User: The target is a GTP pyrophosphokinase from Bacteroidota, possibly just one domain: MDKPEVTENYDDIVFGKEQVQLDYTLSKCCNPIPGDSVFGFTTVSEGIKVHKNNCPNAISLQSKFAYRIISAKWIDSTQREHKADLVLTGIDRLGLVQEVTQVISEFMSVNIKSISFSSDDGIFKGEITVVVTNKKILQTLMQNLNKINGIDKVTRS

The starting minibinder is: MKKFTFTIEFEDDLDEKSFKKQLKKARKQIKKNYKKYGYPDSGFLTDLFGAVLRILYRKARKKKR

Predicted structure:
Amino acid sequence: MDKPEVTENYDDIVFGKEQVQLDYTLSKCCNPIPGDSVFGFTTVSEGIKVHKNNCPNAISLQSKFAYRIISAKWIDSTQREHKADLVLTGIDRLGLVQEVTQVISEFMSVNIKSISFSSDDGIFKGEITVVVTNKKILQTLMQNLNKINGIDKVTRS
Amino acid sequence: MKKFTFTIEFEDDLDEKSFKKQLKKARKQIKKNYKKYGYPDSGFLTDLFGAVLRILYRKARKKKR
Repeated sequence: MDKPEVTENYDDIVFGKEQVQLDYTLSKCCNPIPGDSVFGFTTVSEGIKVHKNNCPNAISLQSKFAYRIISAKWIDSTQREHKADLVLTGIDRLGLVQEVTQVISEFMSVNIKSISFSSDDGIFKGEITVVVTNKKILQTLMQNLNKINGIDKVTRS
Repeated sequence: MKKFTFTIEFEDDLDEKSFKKQLKKARKQIKKNYKKYGYPDSGFLTDLFGAVLRILYRKARKKKR
């Protein structure tokens, strides 16, 4: 079975507890870099300026303009999570459900949001909602699932 | 063999109470299917419950990361 390659490259910043993407600029007073603890300072005309938490100007901004402070966090924008629905069909057998869920959850470390498994006169059907960060991981997962003895077809719905 | 269907949605970030609640829900649903259809294969029931348990344990471990 194939394993996906996982890389992280912190390349963007999100804001607030909802972690939304907004236009911003990096402050030149502290030159924050990926990995620094940061906050956003909202301005009327220039959008959000990002400062390091230990920036020399941080105390002044926080004491005078606390209402303009928004939480900020570095992210790898390629790691955004997406739900995908998979449909599996095949011939039911002892251990099939275990193998399917083991491939998803243990081997590939893919998060499962829901499962719906049915057996009708020995015919297996599975509907599984997973969370992935990119389509290559999803394709690799589908390939690995299709290799399971008893699985005839794996499709995206 | 009769038609059998089992469906569950999983919560993330499980604490001990939420873990036990979801496990109880799954067990109840599996037992309900057994009563309704008069026969599920006992191996299939064990397989299904084992799969649910593994998924729940994985979600609890993710919380520690």

How does it sit?

Advisor: The binder's first strand pairs with the target's strand from K113 to S119, with binder F6 and F10 against target I115. Its second helix lies alongside, reaching from target D92 to I112. Every structure here, and every gain, loss or neutral effect, is a computational estimate rather than a measurement.

User: Binder L48 rests against target F117. Verdict on L48Q?

Advisor: Strongly detrimental, by prediction. No reliable pose emerges, probably because a polar amide suits this hydrophobic spot poorly.

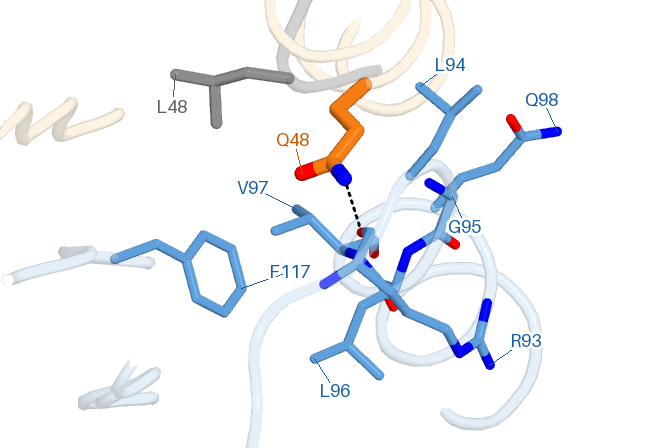
L48Q near target V97 and F117, with the old side chain gray, the new one orange and target residues blue. The close-ups each come from a single predicted structure, whose polar contacts are dashed; the text goes by what most predictions agree on, which may be fewer bonds.

User: Binder F10 covers target I112 to I115 and pairs with the K113 backbone. Does binding get worse or better with F10H?

Advisor: Much worse, most likely. The model cannot place this variant confidently. Histidine's smaller, more polar ring is presumably a poor partner for the isoleucines.

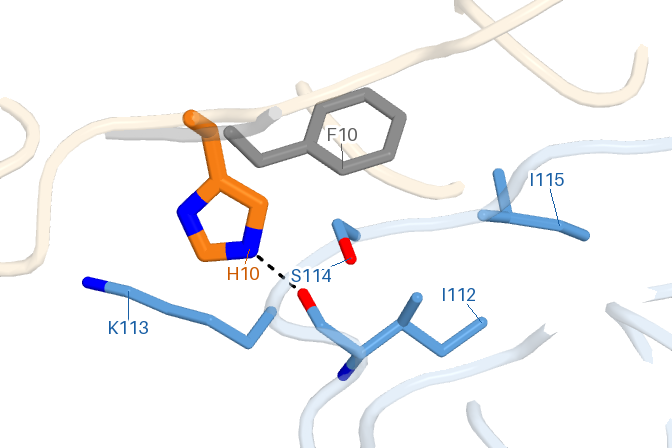
F10H beside target I112 to I115.

User: Binder D47 hydrogen-bonds to the backbone of target G95, V97 and Q98. Does D47N make a better binder?

Advisor: No, it is predicted to be about the same, so D47 stays. Asparagine only grazes target L94, G95 and Q98, suggesting those bonds are not decisive.

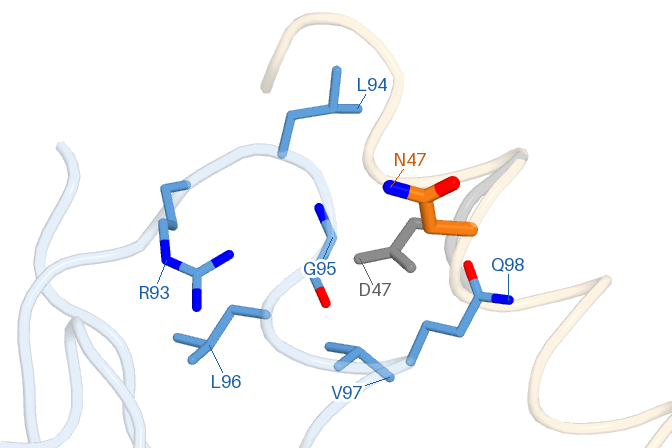
D47N beside target R93 to Q98.

User: Binder I8 meets target I115 through both packing and a backbone bond. Verdict on I8M?

Advisor: Predicted to be beneficial, and it joins the parent sequence, the design carried forward. Methionine keeps the backbone bond but loses the packing, so the contacts don't explain the gain.

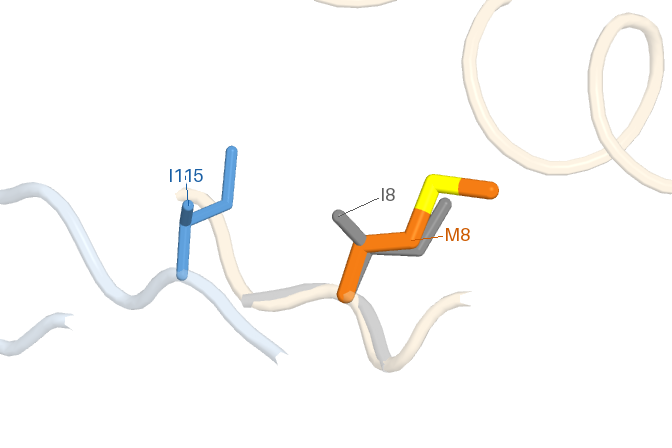
I8M beside target I115.

User: Binder K2 skims target S119 to D121, F4 pairs with the S119 backbone, and F10 covers I112, S114 and I115. Is binding worse or better with K2M/F4W/F10A?

Advisor: Much worse, most likely. M2 stays peripheral and W4 gains contacts, including target D92, V97 and F124, but A10 keeps only backbone bonds. Losing F10's ring is a plausible cause, though it isn't isolated here.

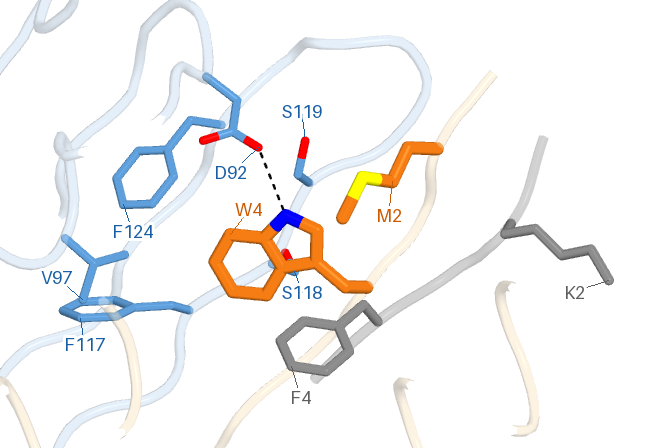
F4W and K2M with target D92, V97, F117 to S119 and F124.

User: Binder M1 brushes target D121, F6 lies against I115 and pairs with F117, and R54 touches Q98. Does M1L/F6H/R54Y improve the binder?

Advisor: No, it predicts a worse one. L1 has no stable contact, while Y54 reaches target S105 and hydrogen-bonds to E106. H6 keeps the backbone pairing but leaves target I115, which may outweigh tyrosine's new contacts.

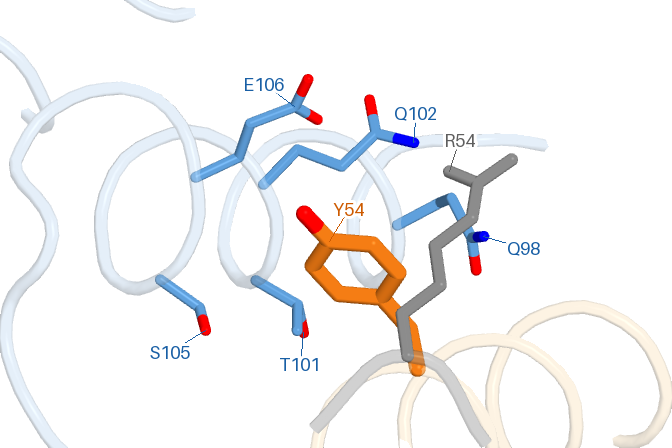
R54Y with target Q98, T101, Q102, S105 and E106.

User: Binder T5 leans on target S118. Verdict on T5E?

Advisor: Beneficial in the prediction, and it enters the parent sequence. Glutamate only skims target F117 and S118, while binder F10 regains packing against target K113. The reason for the gain remains unclear.

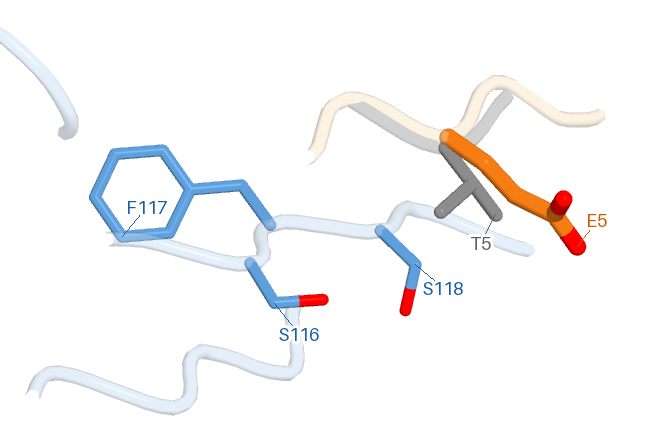
T5E beside target S116 to S118.

User: Binder F6 sits on target I115, F44 touches D92 and V97, and V52 grazes I115. Is binding worse or better with F6L/F44M/V52Y?

Advisor: Far worse, most likely, with no dependable pose. Removing two aromatic rings could loosen the interface, or tyrosine could crowd it; the effects can't be separated.

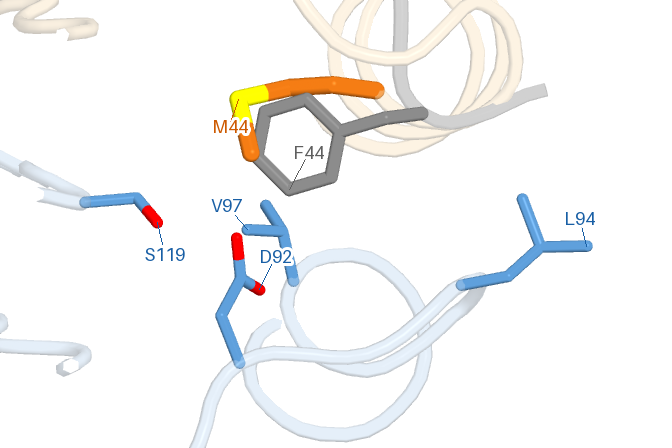
F44M with target D92, L94, V97 and S119.

User: Binder F4 pairs with target S119, E5 skims F117 and S118, and D12 hydrogen-bonds to N111 and forms a salt bridge with K113. Does F4Y/E5L/D12S make a better binder?

Advisor: No, a much worse one is expected, and its placement is uncertain. Serine cannot form that salt bridge, making D12S a suspect.

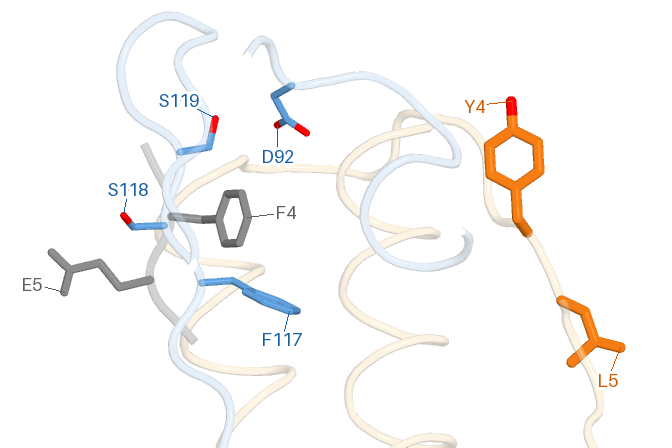
F4Y and E5L, overlaid on the parent's pose, with target D92 and F117 to S119.

User: With binder F4 and E5 as before, and L48 against target F117, what's the verdict on F4Y/E5I/L48V?

Advisor: Beneficial, by prediction, and all three enter the parent sequence. Y4 keeps the backbone bond, I5 makes only light contact, and V48 settles against target V97. Unlike glutamine, valine keeps this spot hydrophobic, though no single replacement can take the credit. F4Y alone seems unlikely to explain the previous loss.

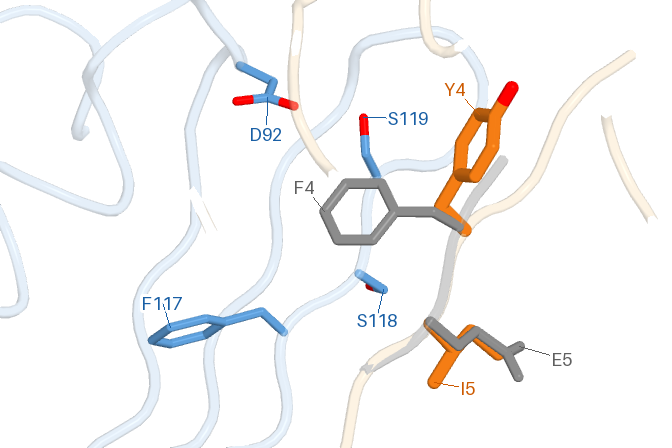
F4Y and E5I with target D92 and F117 to S119.

User: Binder Y4 pairs with target S119, F6 rests on I115, and R54 now forms a salt bridge with E106. Is binding worse or better with Y4N/F6L/R54K?

Advisor: Much worse, most likely. N4 and L6 keep their backbone bonds, but L6 loses target I115, and K54 trades the salt bridge for a hydrogen bond to target Q98. The binder's N-terminal contacts with target D120 and D121 also go. Any of these could contribute.

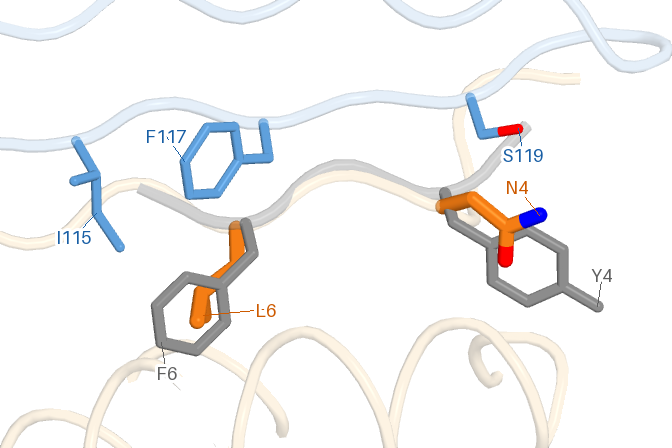
Y4N and F6L with target I115, F117 and S119.

User: Binder M1 touches target D121, D12 holds N111 and K113, and G43 grazes L94. Does M1G/D12E/G43P make a better binder?

Advisor: Yes, the model says it does, and this becomes the parent sequence. G1 has little contact, E12 preserves both polar interactions, and P43 nestles against target L94. Proline may also steady the start of the binder's helix, but its share of the gain is unknown.

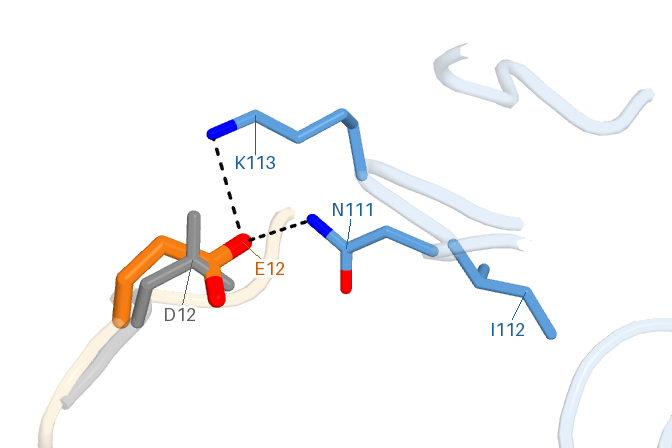
D12E beside target N111 to K113.

User: Binder F6 and F10 both cover target I115, and R54 bridges to E106. Verdict on F6S/F10Y/R54A?

Advisor: Predicted to be very detrimental, with no convincing pose. It removes a ring, adds a hydroxyl near hydrophobic residues and eliminates a salt bridge, so several causes are plausible.

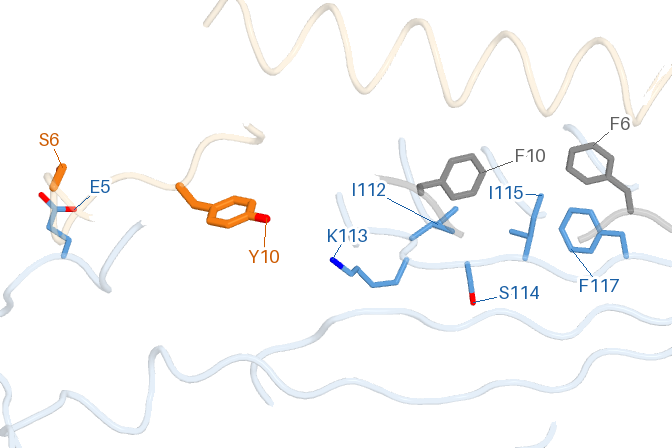
F10Y and F6S, overlaid on the parent's pose, with the target's E5, I112 to I115 and F117.

User: Binder E12 engages target N111 and K113. Is binding worse or better with E12I?

Advisor: Much worse, most likely. Isoleucine only brushes target K113, losing both the hydrogen bond and the salt bridge. Since aspartate and glutamate each make those interactions, this position appears to need an acidic side chain.

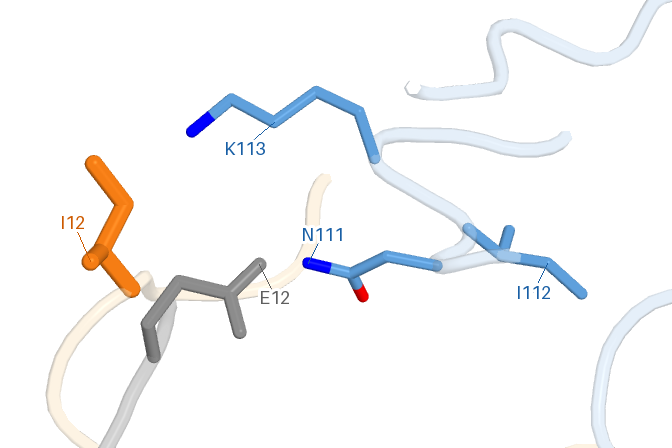
E12I beside target N111 to K113.

User: Binder G50 lightly touches target Q98. Does G50A make a better binder?

Advisor: No, the prediction is essentially unchanged, so glycine stays. The added methyl meets target Q98, apparently too small a contact to matter.

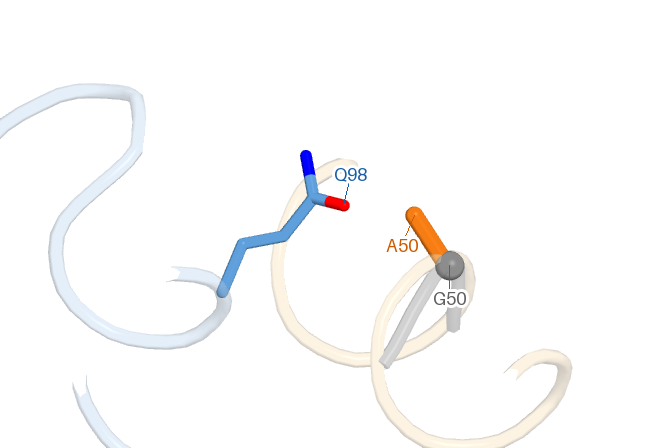
G50A beside target Q98.

User: Binder K2 makes a backbone bond with target D121. Verdict on K2P?

Advisor: Neutral, as computed, and the parent sequence stands. Proline retains that bond, suggesting the lysine side chain contributes little.

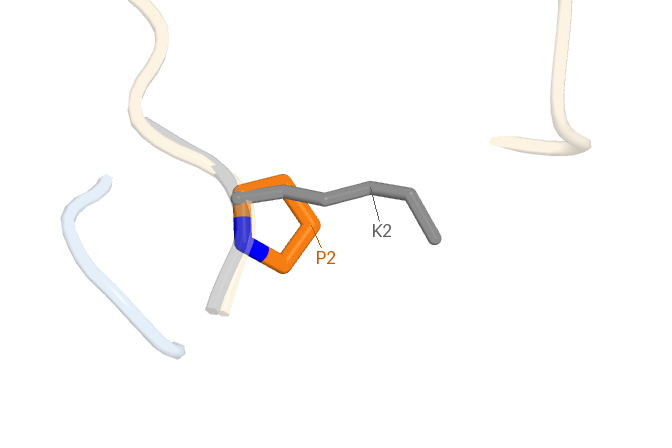
K2P, with no target residue near enough to draw.

User: Binder I5 rests on target S118, F6 on I115, and V48 on V97. Is binding worse or better with I5F/F6K/V48P?

Advisor: Far worse, most likely, and no trustworthy pose is found. Lysine brings charge to a hydrophobic patch, and proline may disrupt the helix, though neither is tested alone.

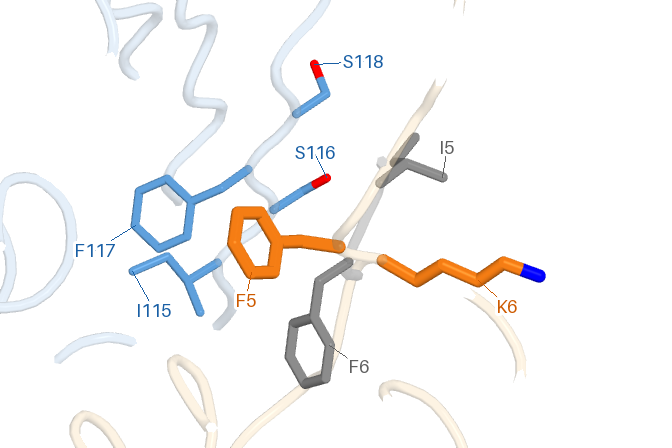
I5F and F6K beside target I115 to S118.

User: Which design comes out best?

Advisor: The one carrying M1G/F4Y/T5I/I8M/D12E/G43P/L48V, predicted to bind far better than the start, with a confidently modelled interface: GKKYIFTMEFEEDLDEKSFKKQLKKARKQIKKNYKKYGYPDSPFLTDVFGAVLRILYRKARKKKR

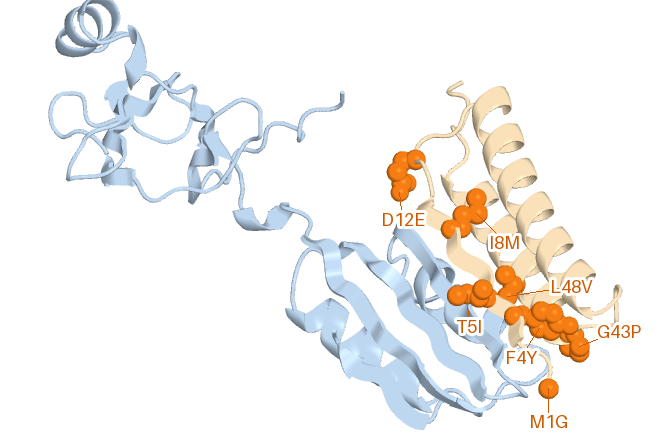
The final complex, with the target pale blue, the binder pale orange and side chains that differ from the start as orange spheres.

User: What does this target want from a binder?

Advisor: The predictions favor a strand paired along target K113 to D121, with phenylalanines at binder positions 6 and 10 covering target I115. Every variant replacing either fares worse, although only F10H is tested alone. Binder position 12 favors aspartate or glutamate, facing target N111 and K113.

On the binder's helix, they favor a hydrophobic residue at 48, leucine or valine, near target V97 and F117. The best design also has P43 on target L94, F44 against V97, F117 and F124, and R54 bridging to E106, though their separate contributions are unresolved. Binder positions 2, 47 and 50 tolerate the replacements tried.

The predictions argue against polar side chains at binder positions 6, 10 and 48, and against losing the acid at 12. Extra contacts alone are no guarantee, and intact backbone pairing does not appear to make up for losing those side chains.